Student: The target is the type III secretion chaperone SycN from Comamonas: MSMEQALADLGHRIGIAALAPGPNDSLQLRFASGAALGVARQGEQVVVHLSEPVAAHEATVLLLRAMKRAALPEAGAAAIQPGLFSADGQDWLVLALRLAEQGLGARELEQAMQGLQTLLQRLRSD

The starting binder is a nanobody, numbered sequentially along its chain: QVQLVESGGGLVQAGGSLRLSCAASGRTESILAVGWFRQAPGKEREFVAVVAWSDDITDYAHSVKGRFTISRDNAKNTVYLQMNSLKPEDTAVYYCAVTLPGRYVVVFAYWGQGTQVTVSS

Here is the predicted structure of the unmutated complex.
């Protein structure tokens, strides 16, 4: 099963027609909050990621907080991977999950997206 | 890529001490933070401690605060977990994990194989 088919099935489940990756094997949704949710193919894996802009002086504390709250990996299980990146003078906190494309379905995508959103909300509540 | 080697686990009596090491090799110049996690049989994995690679910022799980100390030696690319006043409930496999800067929306976190700590009563 491909990322394209899993996204199409997810679109049917949630009522969005033509949910599909762009020419760079990725899809990104931007929210009014400034956060970005994306899905991208990387080799044989699909990366689901949620990022938000953070102030430079708070980036390290937010990263440590995310590491504290992230689910631990189990053998063969996906774990939320926190990180930081900087682009054009803006720091971003990134939360990501990696899923195998083999056997990927709409349920797994939706669960990944929900897990990332839940973690991000908990970081904001602190 | 980054490789992690945990060591220092073993069998210890309650009240004793152990020092765990997490040695990182490979592309280590970009490490942002190192954390320790643990998992006991039949339980969910839990956070233990974390330290920033470039600062003295640390954090601890409530259950280990005051007993465990995380520290780093950047020259050796190694992070330590000093565990004092060990209790049987500290029995678990301990994992270290590192976080690197994200690139192109891909986040890199690397995990070790784990080291067993067993605390006998």
């Amino acid at each position: 099963m491909s990322m394209e088919q899993a996204l199409a099935d997810l679109g049917h489940r949630i009522g969005i027609a033509a949910l599909a990756p762009g020419p760079n094997d990725s899809l990104q949704l931007r929210f009014a909050s400034g956060a970005a949710l994306g899905v991208a193919r990387q080799g044989e894996q699909v990366v689901v990621h949620l990022s938000e802009p953070v102030a430079a002086h708070e980036a390290t504390v937010l990263l440590l907080r995310a590491m504290k709250r992230a689910a631990l990996p189990e053998a063969g299980a996906a774990a939320i991977q926190p990180g930081l990146f900087s682009a054009d003078g803006q720091d971003w906190l990134v939360l990501a999950l990696r899923l195998a494309e083999q056997g990927l379905g709409a349920r797994e995508l939706e669960q990944a997206m929900q897990g990332l959103q839940t973690l991000l909300q908990r970081l904001r509540s602190d | 890529q980054v490789q992690l080697v945990e060591s220092g686990g073993g069998l210890v009596q309650a009240g004793g001490s152990l020092r765990l090491s997490c040695a990182a090799s490979g592309r280590t110049e970009s490490i942002l933070a190192v954390g320790w996690f643990r998992q006991a049989p039949g339980k969910e994995r839990e956070f233990v401690a974390v330290v920033a690679w470039s600062d003295d910022i640390t954090d601890y799980a409530h259950s280990v605060k005051g007993r465990f100390t995380i520290s780093r030696d950047n020259a050796k690319n190694t992070v330590y977990l000093q565990m004092n006043s060990l209790k049987p409930e500290d029995t678990a496999v301990y994992y270290c994990a590192v976080t690197l800067p994200g690139r192109y929306v891909v986040v890199f976190a690397y995990w070790g194989q784990g080291t067993q700590v067993t605390v006998s009563s």

What is the site like?

Tutor: A target helix carrying L63, L64, M67 and K68 lies beside strands bearing H49, Q81 through A87, and V94. Much of this surface is hydrophobic, with polar groups mixed in. All structures and mutation effects here are computed predictions, not measurements.

Student: Round 1 tries V50→L in the binder's CDR2. What does the valine touch?

Tutor: The starting design has no reliable placement on the target, so we can't say. Predicted affinity is lower with leucine, and the placement remains uncertain.

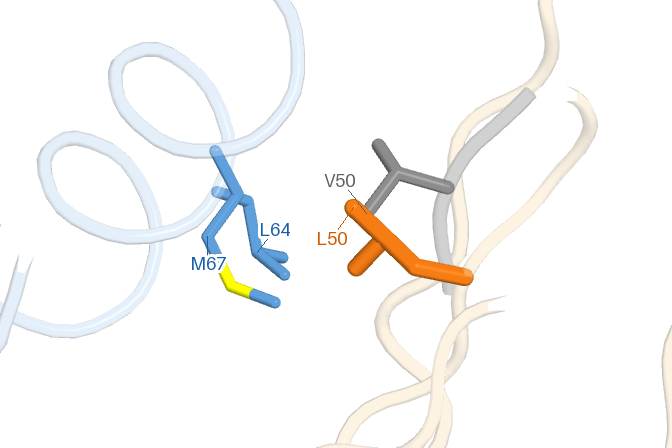
V50→L near target L64 and M67, with the old side chain gray, the new one orange and target residues blue. The close-ups each come from a single predicted structure, whose polar contacts are dashed; only those that persist from model to model count as bonds in the text.

Student: Round 2 combines A33→I in CDR1 with A97→V and V105→L in CDR3.

Tutor: These residues have no known partners either. The modelled interaction gets weaker. All three side chains grow, but without a dependable pose, contacts can't explain the loss.

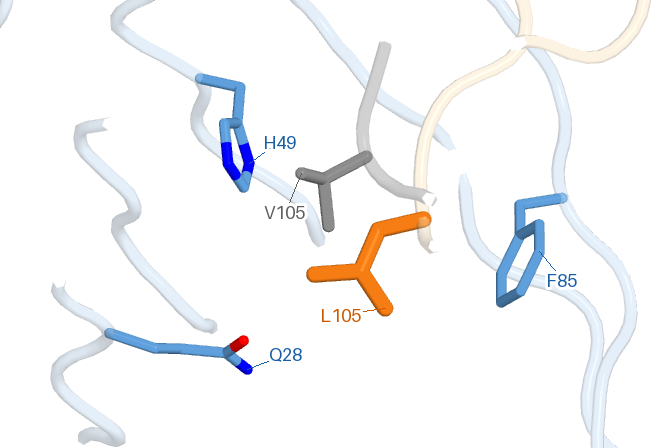
V105→L with target Q28, H49 and F85.

Student: What about D59→Y, T99→S and P101→L in round 3?

Tutor: They remove a charge, a methyl group and a backbone constraint, at positions with unknown contacts. The set is predicted to destabilize the complex, and no clear binding mode emerges.

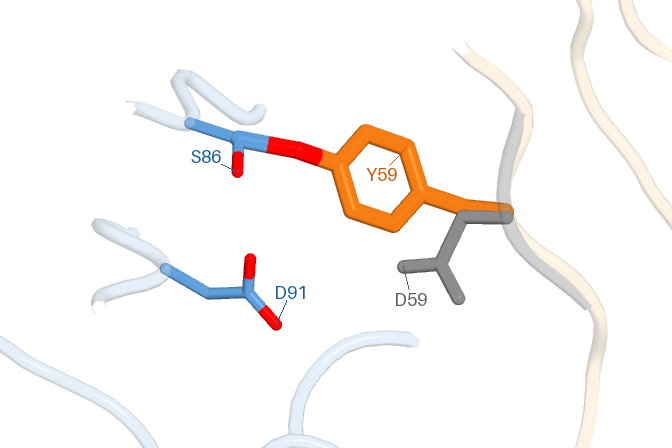
D59→Y near target S86 and D91, with the old binder laid onto the new pose.

Student: Round 4 brings L32→I, Y104→N and V107→L.

Tutor: Two aliphatic residues change shape and an aromatic ring goes, all without established partners. Predicted affinity is lower. The pose is still unresolved, so the cause is too.

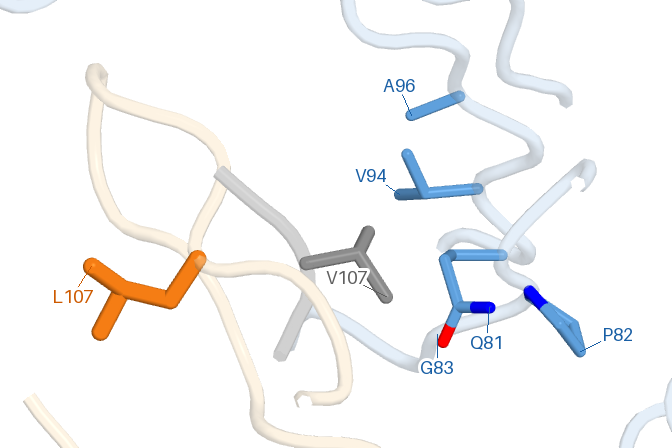
V107→L with target Q81, P82, G83, V94 and A96.

Student: And D55→G with V107→F in round 5?

Tutor: Again, the old contacts are unknown. This pair weakens the modelled interaction. Extra flexibility in CDR2 and a ring in CDR3 leave the placement as doubtful as before.

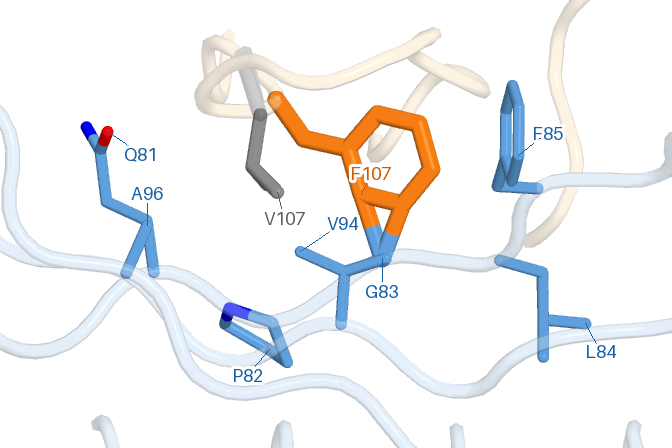
V107→F beside target Q81 through F85, V94 and A96.

Student: Round 6 is V105→P alone.

Tutor: The parent is still the starting design, so V105 has no defined neighbors. The modelled interaction gets far stronger, and this becomes the parent. There is now a credible pose, with P105 against target H49. Proline restricts the backbone, so it may hold CDR3 in a shape that suits the strands.

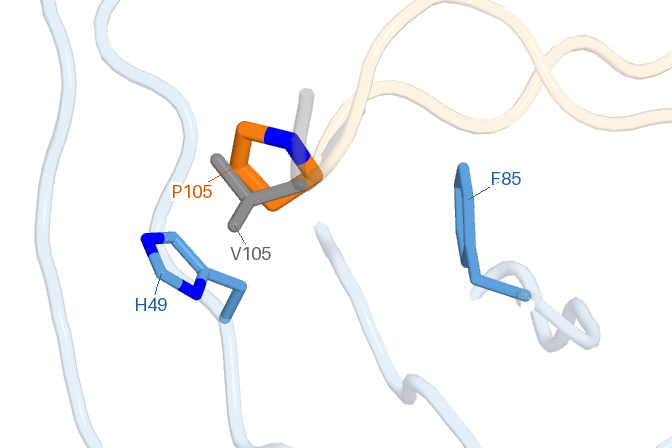
V105→P with target H49 and F85.

Student: Round 7 tries L32→M, A33→L and P105→I.

Tutor: Binder L32 rests on target L63, G83 and L84, A33 on M67, and P105 on H49. Predicted affinity is much lower, and the pose becomes unreliable. Losing proline is a plausible cause, though the CDR1 mutations could also contribute.

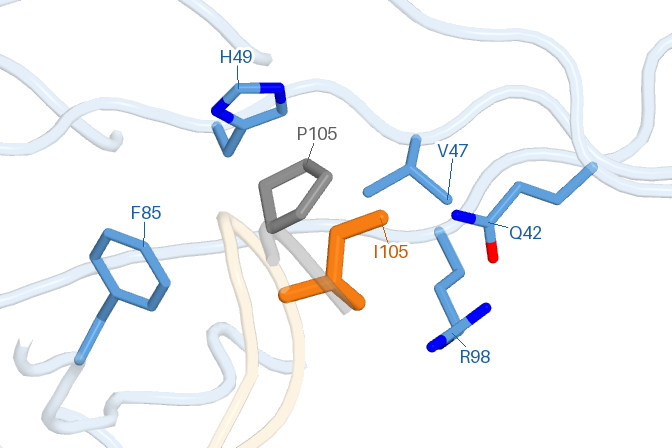
P105→I with target Q42, V47, H49, F85 and R98.

Student: Round 8 pairs I57→L with Y104→T.

Tutor: Binder I57 lies against target T60, V61 and L64. Y104 hydrogen-bonds to target Q28 and S51 and contacts S51, F85 and V94. The pair is predicted to destabilize the complex greatly. L57 keeps the same partners, but T104 only grazes F85. Binder P105 reaches F85, while L32, T99 and P101 each lose a contact. The missing tyrosine is the likelier cause.

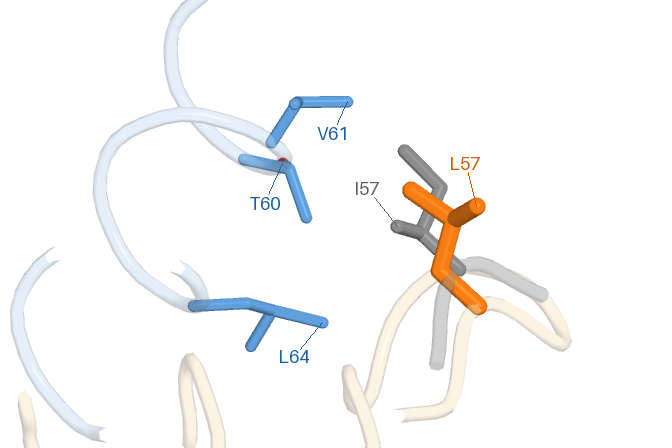
I57→L with target T60, V61 and L64.

Student: What happens with A52→L and P105→V in round 9?

Tutor: Binder A52 touches target L64, and P105 touches H49. The modelled interaction gets far weaker, with no trustworthy pose. Valine returns to where the starting design had it, which fits a role for proline, although leucine might also crowd the helix.

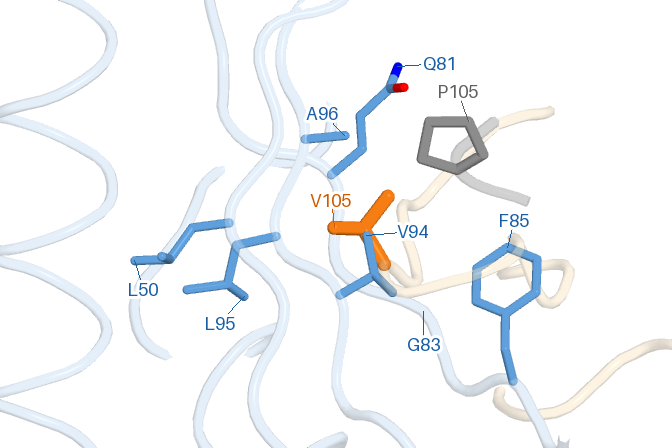
P105→V laid onto the earlier design's pose, near target Q81, G83, F85, V94 and A96.

Student: Round 10 tests Y104→T by itself.

Tutor: The parent's tyrosine still has its hydrogen bonds to target Q28 and S51 and its contacts with F85 and V94. Predicted affinity falls sharply. Threonine hardly reaches F85, and although binder P105 gains that contact, L32 and I57 lose some of theirs. In this parent, threonine seems too short to replace the ring and its distant hydroxyl.

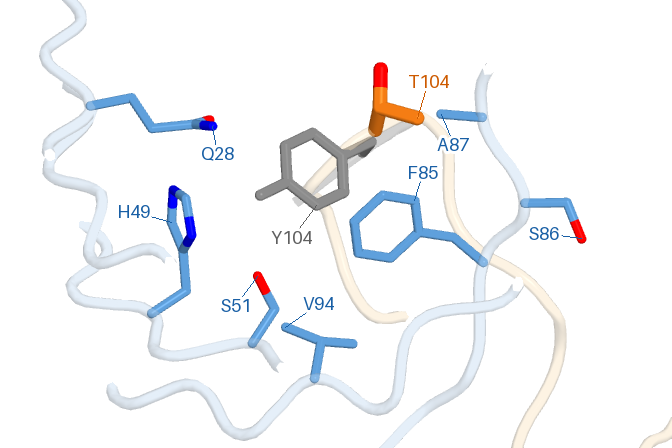
Y104→T with target Q28, H49, S51, F85 and V94.

Student: Round 11 combines L32→M, V50→I and A52→M.

Tutor: All three face the helix: binder L32 meets target L63 as well as G83 and L84, V50 meets L64 and M67, and A52 meets L64. The prediction is a strongly destabilized complex, without a reliable pose despite P105. Longer or bulkier side chains may not fit here, but none is tested alone.

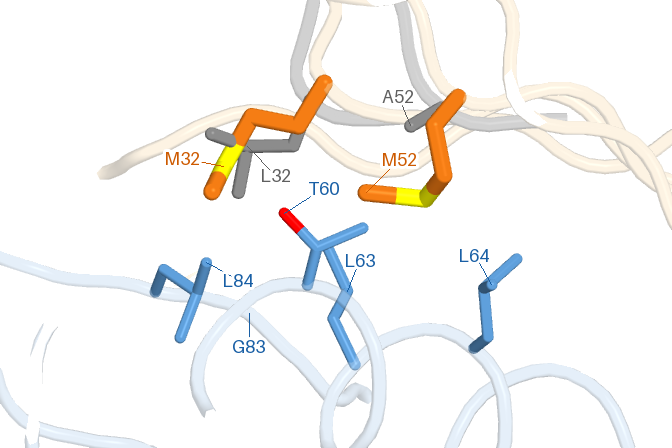
L32→M and A52→M with target T60, L63, L64, G83 and L84.

Student: How about I57→L with V107→P in round 12?

Tutor: Binder I57 contacts target T60, V61 and L64, while V107 covers Q81, P82, G83, F85 and V94. Predicted affinity is essentially unchanged, so the parent stays. L57 loses L64 and P107 loses V94. Binder V106 gains target V47, while a few other contacts slip. Both positions appear to tolerate a similarly sized nonpolar residue.

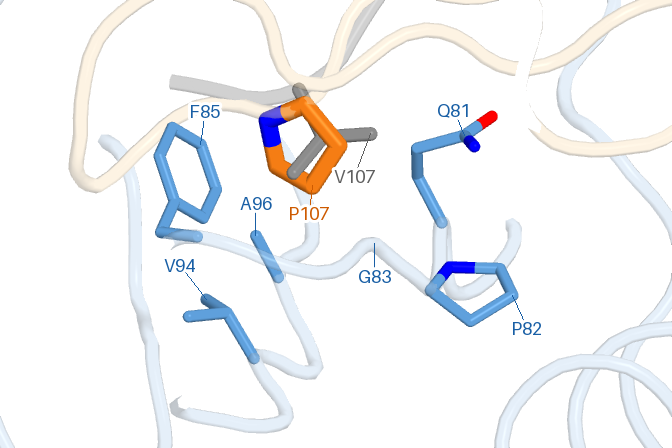
V107→P with target Q81, P82, G83, F85, V94 and A96.

Student: Round 13 makes P101→R, Y104→T and V106→I.

Tutor: Binder P101 sits on target F85, V106 touches Q42, and Y104 bonds to Q28 and S51 while contacting F85 and V94. The modelled interaction gets stronger, and all three carry forward into the new parent.

R101 hydrogen-bonds to target S86 and forms a salt bridge with D91. I106 adds V47, and P105 adds F85, which T104 only brushes. Binder G102 now makes backbone hydrogen bonds with target L84 and S86, though T99 loses its bond to P82. The loop may settle along the strand's edge, compensating for the tyrosine. A mutation that is costly alone can thus belong to a favorable combination, though we can't divide the credit.

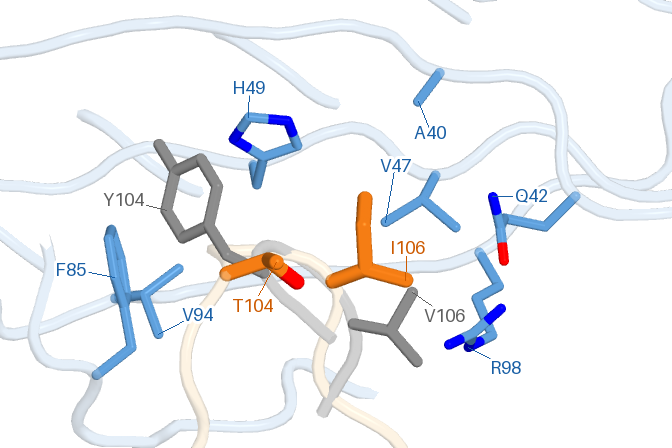
Y104→T and V106→I with target Q42, V47, H49, F85 and V94.

Student: Round 14 tries L32→V and G102→Q.

Tutor: Binder L32 contacts target L63 and L84, and G102 supplies those backbone bonds. The modelled interaction stays about level, and the parent is kept. V32 touches only L63, and binder T99 loses target M67. Q102 preserves both bonds, probably because they need only main-chain atoms.

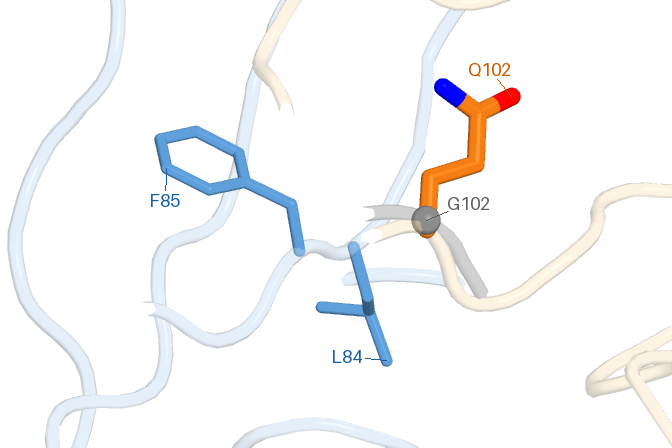
G102→Q with target L84 and F85.

Student: And V107→P with A109→F in round 15?

Tutor: Binder V107 touches target Q81 and V94, with a backbone hydrogen bond to R98, while A109 touches only Q81. The pair is predicted to stabilize the complex and is carried forward. P107 loses the R98 bond but adds A96, and F109 spans M67, Q81 and P82. Binder T99 regains its bond to the P82 backbone, while A33 loses M67 and Y60 loses a bond to K68. The phenyl ring plausibly fills space between helix and strand, but its effect isn't isolated.

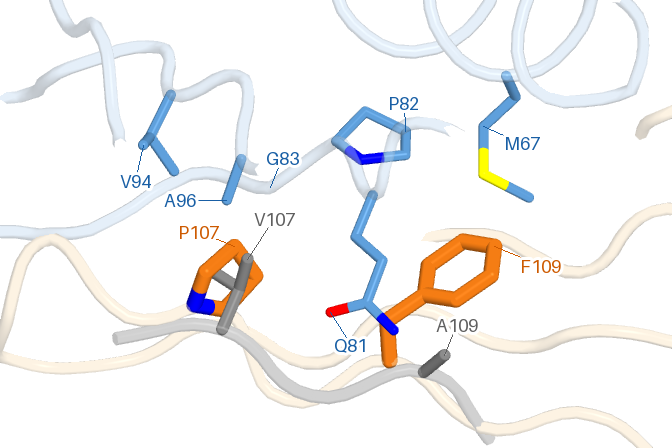
V107→P and A109→F with target M67, Q81, P82, G83, V94 and A96.

Student: Which design comes out best overall?

Tutor: That one, with far higher predicted affinity than the start and a confident modelled interface. It carries P101→R, Y104→T, V105→P, V106→I, V107→P and A109→F, all in CDR3: QVQLVESGGGLVQAGGSLRLSCAASGRTESILAVGWFRQAPGKEREFVAVVAWSDDITDYAHSVKGRFTISRDNAKNTVYLQMNSLKPEDTAVYYCAVTLRGRTPIPFFYWGQGTQVTVSS

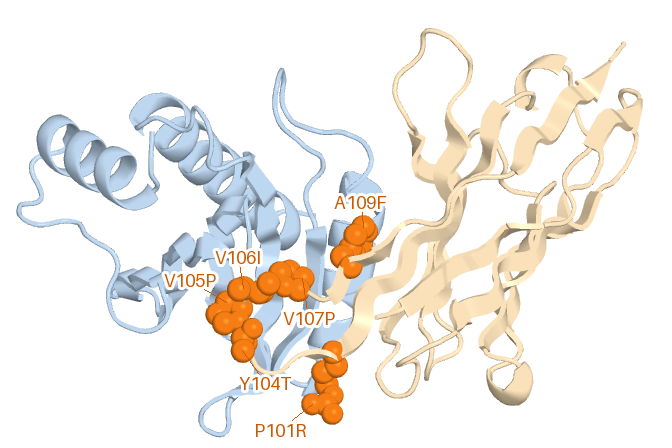
The final complex, with the target pale blue, the binder pale orange and side chains that differ from the start as orange spheres.

Student: So what does this target want from a binder?

Tutor: The predictions favor a CDR3 shaped to lie along the strands. Proline at binder position 105, against target H49 and F85, has the clearest support. Position 102 needs a backbone free to pair with target L84 and S86, and either glycine or glutamine serves. P107 over target V94 and A96 and aromatic F109 beside M67 and P82 are favored together, with T99 bonding to the P82 backbone.

On the target helix, the models favor modest hydrophobic side chains at binder 32, 50, 52 and 57 against L63, L64 and M67. Binder D59 offers a negative charge to target K68, and framework F47 and F37 cover K68 and A71.

They argue against replacing P105, enlarging several helix-facing residues at once, or shrinking Y104 without accompanying changes in the loop.